# Mutating a nanobody against an actinomycete PH domain-containing protein

Target, a PH domain-containing protein from Actinomycetes: MKQKLHDALVTIATPLLNPGETPAATGRARVGKVSIARNAALAAASMVLSGGTVGMYAMNKAYYVLLTSERLLLLEAHWLTARPTAKIVGDIPRALLSIEDVKRAVMTSVTLSISGEDKGLLLKYPTFDREGAELLLKAFGVAPSLTN

Starting nanobody, numbered sequentially along the chain: QVQLVESGGGLVQPGGSLRLSCAASGSISSISLMGWYRQAPGKQRELVAHITLSGSTNYADSVKGRFTISRDNAKNTVYLQMNSLKPEDTAVYYCNEQGYKFNWETFRTSRLYTSWGQGTQVTVSS

Here is the predicted structure of the unmutated complex.
């Protein structure tokens, strides 16, 4: 994400953070739901790495994505200016999230599983914010692609 | 409510090992995060490790590679295997369990409860 948008997002979000809570990754992505298989056999059979997300992609707007030391926040963009706002539309403890799948194609798609749920969050980062996806992945300990 | 019973603390020499156990009883949420925190004298309580019901783990940098958290879901028991112990690992170790509910319309979690164990002392000294 461009430095000016990063700074704006952190500035608007800072009053929303708990004492000692620090930003870890910023970005802007479309957010949707996706089914996650409950075991390895079902995961292999129901894997949609080549994409089965057309309906979700068309139904979800882009949000500002802020990962902190404690949680994942989804913040609404201003309808007119597209700048970050302080309106939280998603708030999920970081400890409950795991990287389920990563697809590095024209867009970078990250699937986050939520512990105890059979669905996950699909984050689709546009090509111009591939960096936002990589910051998120780095924060979860996922190395950059070896084939980059 | 969830009750937590800890065991396994003690005195060991540097380089030694200990295994902590924490048994959970009561109504455990389908979204459950169990873990270990520690508090050394004069310091704030800090996270050591978490584990989810699905087995996903997270560790503090200071213990990574030395400590292993595991969970037996049939017994609702979490373990912390502590190897290569150092004097700076001396602290009271607390088991913690947090239950959550997730709302798919709002993408928000609600913490239903948090429970703490009584703590068990770990002392690493010559």
């Amino acid at each position: 994400m461009k430095q000016k948008l990063h700074d704006a997002l952190v500035t608007i979000a800072t009053p929303l953070l708990n004492p000692g809570e620090t930003p870890a990754a910023t970005g802007r992505a479309r957010v949707g739901k996706v089914s996650i298989a409950r075991n390895a056999a079902l995961a292999a059979a129901s894997m949609v790495l080549s994409g089965g997300t057309v309906g979700m992609y068309a139904m979800n707007k882009a949000y500002y994505v802020l990962l902190t030391s404690e949680r994942l926040l989804l913040l609404e963009a201003h309808w007119l200016t597209a700048r970050p706002t302080a309106k939280i539309v998603g708030d999920i403890p970081r400890a409950l999230l795991s990287i389920e799948d990563v697809k590095r194609a024209v867009m970078t798609s990250v699937t986050l599983s939520i512990s105890g749920e059979d669905k996950g969050l699909l984050l689709k980062y546009p090509t111009f914010d591939r960096e936002g996806a990589e910051l998120l992945l780095k924060a979860f300990g996922v190395a950059p692609s070896l084939t980059n | 409510q969830v009750q937590l019973v800890e065991s396994g603390g003690g005195l060991v020499q540097p380089g030694g090992s200990l295994r902590l156990s924490c048994a959970a009883s009561g109504s455990i949420s389908s979204i459950s995060l169990m873990g270990w925190y520690r508090q050394a004298p004069g310091k704030q309580r800090e996270l050591v490790a978490h584990i989810t019901l699905s087995g996903s783990t997270n560790y503090a940098d200071s213990v990574k590679g030395r400590f292993t958290i595991s969970r037996d879901n049939a017994k609702n028991t979490v373990y912390l295997q502590m190897n290569s112990l150092k004097p700076e690992d001396t602290a009271v170790y607390y088991c913690n369990e947090q239950g959550y509910k997730f709302n798919w319309e709002t993408f928000r979690t609600s913490r239903l409860y948090t429970s703490w164990g009584q703590g068990t002392q770990v002392t690493v000294s010559s």

All structures and binding changes described here were predicted by a computational model, and none was measured.

## S30G and T106F

The first candidate combined S30G in CDR1 with T106F in CDR3, and the modelled interface deteriorated. Both original residues lay at the rim, Ser30 grazing the target's Gly116 and Thr106 its Val89 and Gly90. The mutant could not be placed reliably, so neither the added flexibility nor the added bulk could be singled out. The starting sequence remained the working design.

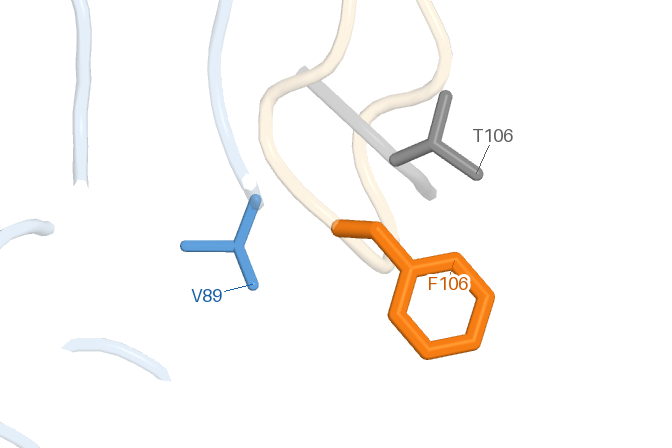
T106F near the target's Val89, with the old side chain gray, the new one orange and target residues blue. Each close-up shows one of several predicted models, with close polar atoms joined by dashes; the description keeps to bonds found in a majority of the models.

## S56P and Y100D

With S56P in CDR2 and Y100D in CDR3, the nanobody was expected to be a weaker binder. Ser56 had hydrogen-bonded to the target's Ser98, and Tyr100 had rested against its Pro93 and Leu96. Proline has no hydroxyl to offer, and aspartate puts a charge close to a nonpolar surface. Either could have hurt, but the predicted pose was too uncertain to say, and both were dropped.

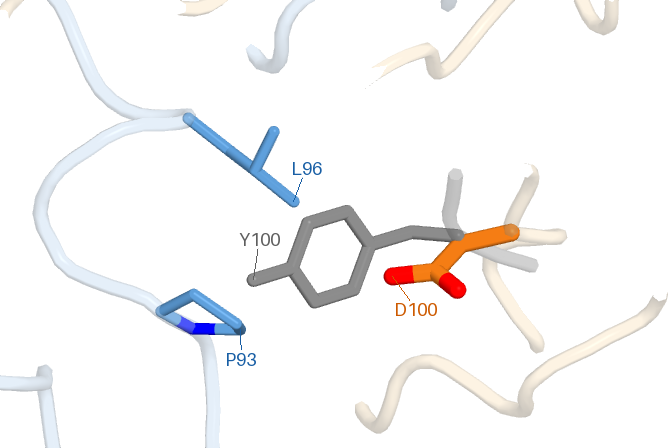
Y100D beside the target's Pro93 and Leu96.

## T106I

T106I alone made the modelled interface worse and was not kept. Isoleucine preserves threonine's branched shape but replaces its hydroxyl with hydrocarbon. Thr106 had only brushed the target and the mutant gave no dependable pose, so the contacts did not explain the loss.

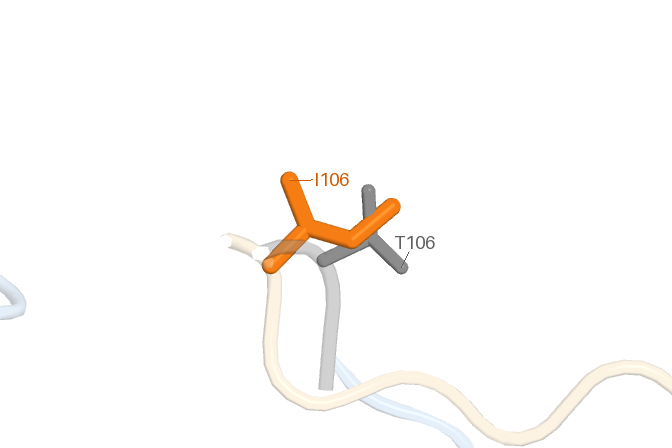
T106I, with no target residue close enough to be drawn.

## L33R and S54A

Pairing L33R in CDR1 with S54A in CDR2 produced what was expected to be a much weaker binder. Leu33 had lain against Ala95 in a short target helix, while Ser54 only skimmed the target's Ser115. A long, charged arginine may have fitted poorly where leucine sat, but with two mutations and no trustworthy pose, that remained a guess. The pair was discarded.

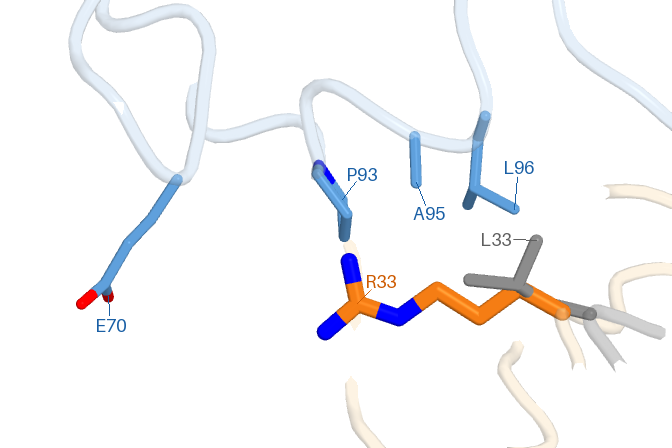
L33R among the target's Glu70, Pro93, Ala95 and Leu96.

## T106M and F107W

The modelled interface deteriorated when T106M and F107W were introduced together in CDR3. Met106 stayed as peripheral as threonine had been. Phe107 had contacted the target's Leu74 and Leu121 and formed a main-chain hydrogen bond with its Asp91. Trp107 kept all of this and also reached Val31, Gly32 and Lys33 of the target. The broader contact brought no overall benefit, for reasons the model left unclear, and the working design stood.

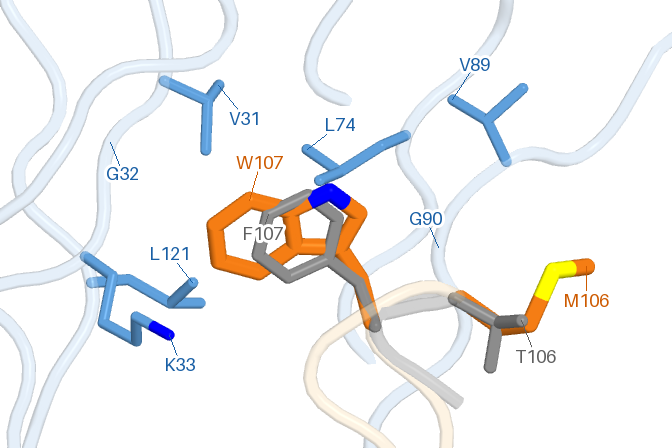
F107W and T106M with the target's Val31, Lys33, Leu74, Val89 and Leu121.

## Y100S

Y100S caused a large deterioration in the modelled interface and was rejected. Serine retains a hydroxyl but is probably too short to cover the target's Pro93 and Leu96 as the tyrosine ring had. No reliable pose was available to check this.

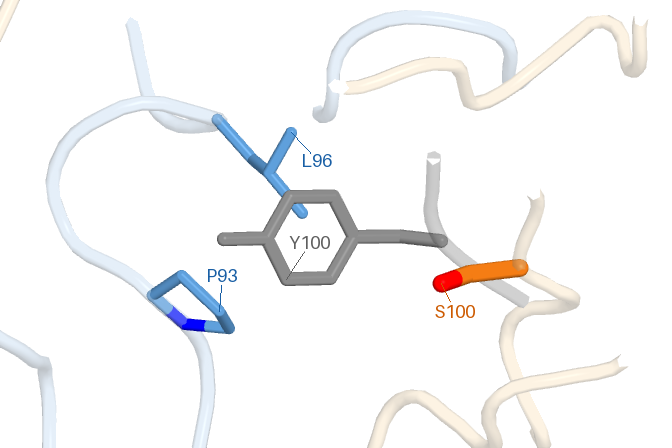
Y100S opposite the target's Pro93 and Leu96.

## Y100A and F107N

The candidate carrying Y100A and F107N was predicted to bind more weakly. It lost the rings that had met the target's Pro93 and Leu96 on one side and Leu74 and Leu121 on the other. Reduced nonpolar contact was a plausible cause, though the pose was uncertain and the mutations' shares could not be separated. Neither went forward.

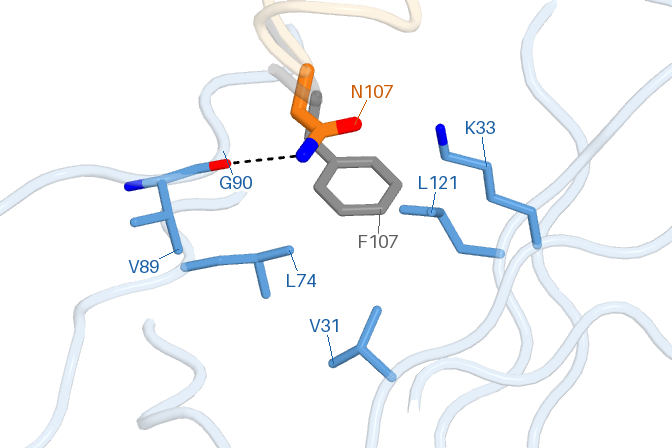
F107N near the target's Val31, Leu74 and Leu121.

## S54T

S54T left the modelled interface essentially unchanged. Threonine's extra methyl group turned a glancing approach to the target's Ser115 into a real contact, but this apparently counted for little. The working design kept its serine.

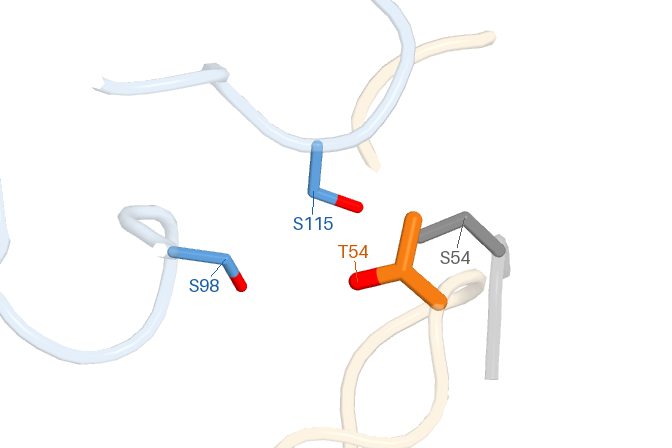
S54T beside the target's Ser98 and Ser115.

## Y100W

With Y100W, the nanobody was expected to be a far weaker binder. Tryptophan could in principle have covered the target's Pro93 and Leu96, yet the mutant had no convincing placement. Its broad, rigid ring system may simply not have fitted. The starting sequence was retained.

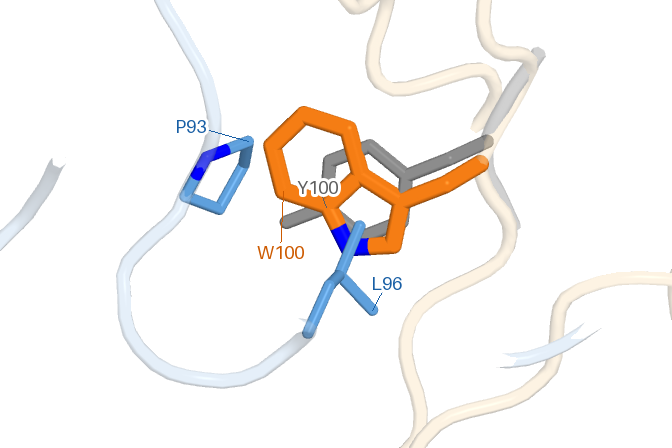
Y100W against the target's Pro93 and Leu96.

## F102M

The CDR3 mutation F102M improved the modelled interface. Phe102 had leaned on Ile92 and Ile114, both in target strands. Methionine preserved those contacts and also reached the target's Glu117, perhaps because a flexible nonpolar chain followed this surface better than a flat ring. This candidate became the working design.

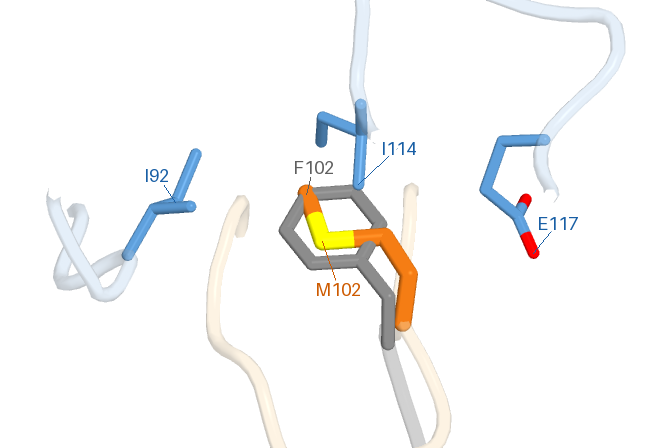
F102M with the target's Ile92, Ile114 and Glu117.

## S56N

Adding S56N gave a nanobody expected to be a stronger binder. Like serine, Asn56 hydrogen-bonded to the target's Ser98, but it also engaged the backbone of neighbouring Leu97. An amide reaches further than a hydroxyl and has separate donor and acceptor groups, which probably suited this strand. The binder's Phe107 also picked up the target's Gly32. S56N joined F102M in the working design.

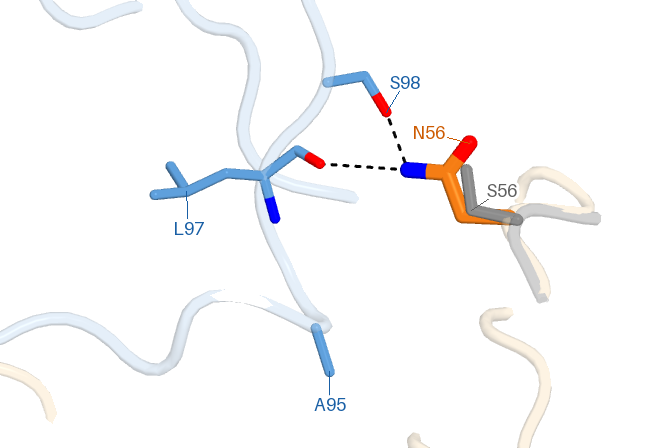
S56N alongside the target's Ala95, Leu97 and Ser98.

## T106I with Met102 and Asn56 in place

On this background, T106I made no appreciable difference to the modelled interface. Ile106 merely grazed the target's Val89, and the binder's Arg108 gained contact with the target's Asp91. The earlier penalty did not recur, so the effect appeared to depend on the surrounding sequence. Thr106 stayed.

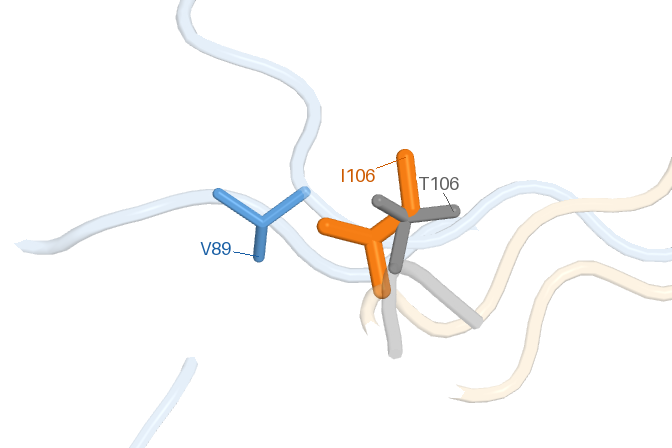
T106I near the target's Val89.

## F107Y

Predicted binding held roughly steady with F107Y. Tyrosine met the same target residues as phenylalanine, namely Val31, Gly32, Leu74 and Leu121, and kept the main-chain bond to Asp91. The binder's Trp104 gained contact with the target's Leu121, but the new hydroxyl found no hydrogen-bond partner on the target. The mutation was not adopted.

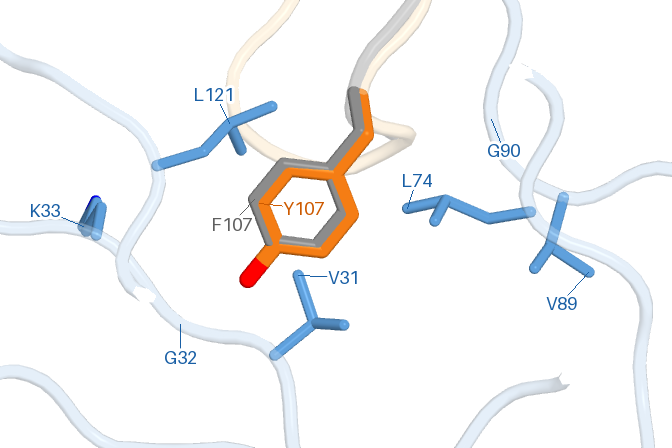
F107Y among the target's Val31, Gly32, Leu74 and Leu121.

## Y100R

The modelled interface improved with Y100R, which was carried forward. Arg100 kept tyrosine's contact with the target's Pro93, lost Leu96 and formed no salt bridge.

Contacts shifted elsewhere too. The binder's Leu33 moved from the target's Ala95 to Pro93, and framework residues Gln44 and Leu47 met the target's Pro19 and Glu70, respectively. Meanwhile, the binder's Ser54 lost a backbone hydrogen bond to Ser115, and its Phe107 left Gly32.

Arginine's long, flexible stem may have supplied the reach that serine, alanine and aspartate lacked, without tryptophan's rigid bulk. Those residues had been tested on the starting sequence, however, so the comparison was imperfect.

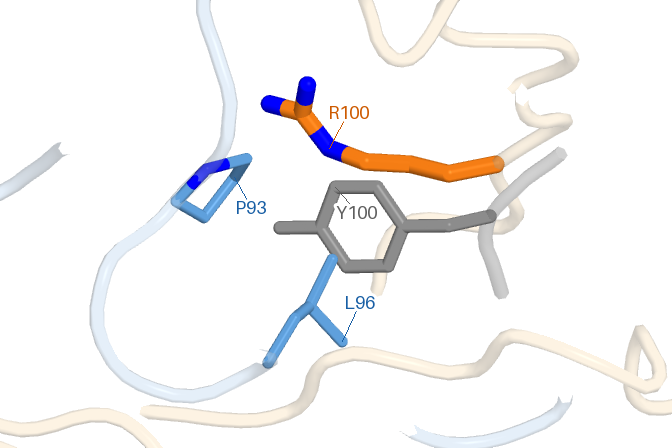
Y100R beside the target's Pro93 and Leu96.

## I31R

The CDR1 mutation I31R yielded a stronger predicted binder. Ile31 had contacted the target's Leu96, Gly116 and Glu117 without any polar interaction. Arg31 formed a salt bridge with Glu117 and a hydrogen bond to the Gly116 backbone, likely a better match for this acidic loop.

The binder's Leu33 and Arg100 took over contact with Leu96, and its Met102 gained a backbone hydrogen bond to Glu117, although Arg108 lost contact with the target's Asp91. Arg31 entered the working design.

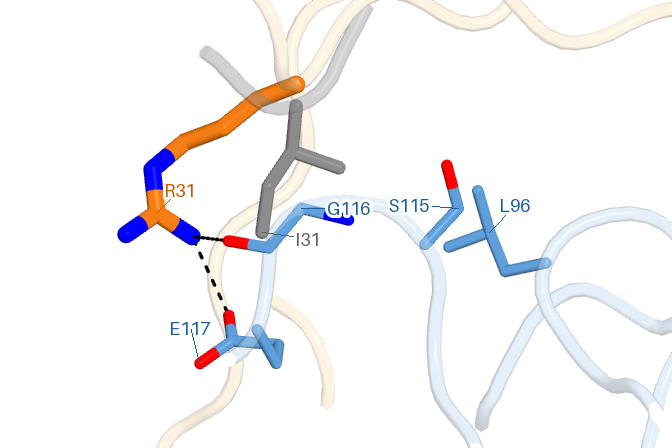
I31R with the target's Leu96, Gly116 and Glu117.

## W104E and T106N

Together, W104E and T106N improved the modelled interface, and both were kept. Trp104 had spread across the target's Lys33, Ile114, Lys119 and Gly120 and hydrogen-bonded to Glu117. Those interactions gave way to backbone hydrogen bonds linking the binder's Asn103, Glu104 and previously peripheral position 106 to Lys33. The binder's Met102 left the target's Ile92 and met Lys33 and Lys119.

The CDR3 loop seemed to have resettled around the target's Lys33. Glutamate's negative charge may have helped near the lysines, but no salt bridge appeared, and neither mutation could be credited alone.

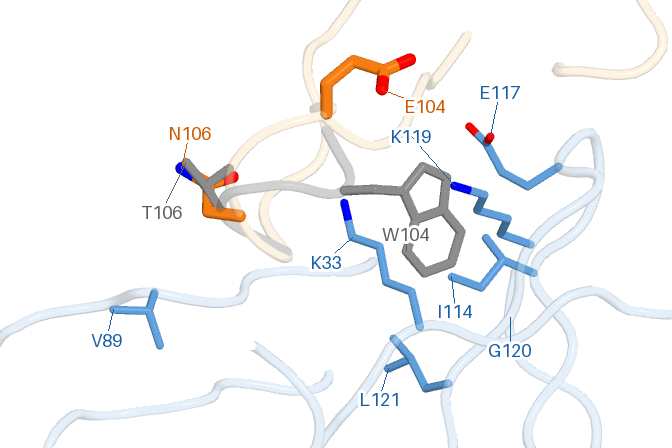
W104E and T106N with the target's Lys33, Val89, Ile114, Glu117 and Lys119.

## The resulting nanobody

This last candidate was the best overall, carrying I31R, S56N, Y100R, F102M, W104E and T106N. Its interface was modelled with confidence, and it was expected to be a much stronger binder than the starting nanobody.

Final sequence: QVQLVESGGGLVQPGGSLRLSCAASGSISSRSLMGWYRQAPGKQRELVAHITLSGNTNYADSVKGRFTISRDNAKNTVYLQMNSLKPEDTAVYYCNEQGRKMNEENFRTSRLYTSWGQGTQVTVSS

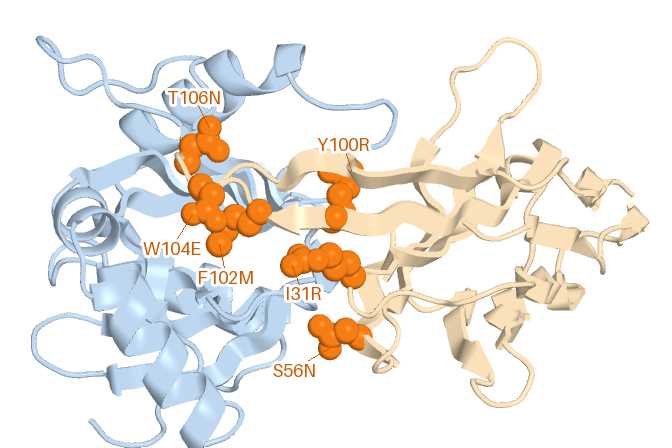
The final complex, with the target pale blue, the binder pale orange and the side chains that differ from the start as orange spheres.

## What the target wants from a binder

The predictions favored a CDR3 that paired with the target's strand around Asp91, through the main chain of Phe107 and Thr109. At binder position 107, phenylalanine or tyrosine suited the patch formed by the target's Val31, Leu74 and Leu121. Flexible methionine was preferred to phenylalanine at 102, over the target's Ile114, while Leu33 and long-stemmed Arg100 covered the target's Pro93 and Leu96.

Around these nonpolar contacts, the models favored well-placed polar groups: arginine at binder position 31 for the target's Gly116 and Glu117, asparagine at 56 for its Leu97 backbone and Ser98, and Glu104 with Asn106 beside its Lys33. In the final model, the binder's Asn58 and Asp61 added hydrogen bonds to the target's Arg94 and Thr22, respectively. The binder's Lys64 lay near the like charge of Arg94, a possible liability that went untested.

The predictions argued most clearly against serine or tryptophan at binder position 100, and larger nonpolar residues at 106 never featured in an improvement. Arg33, Pro56, and tryptophan or asparagine at 107 also deserved caution, though each was seen only alongside another mutation.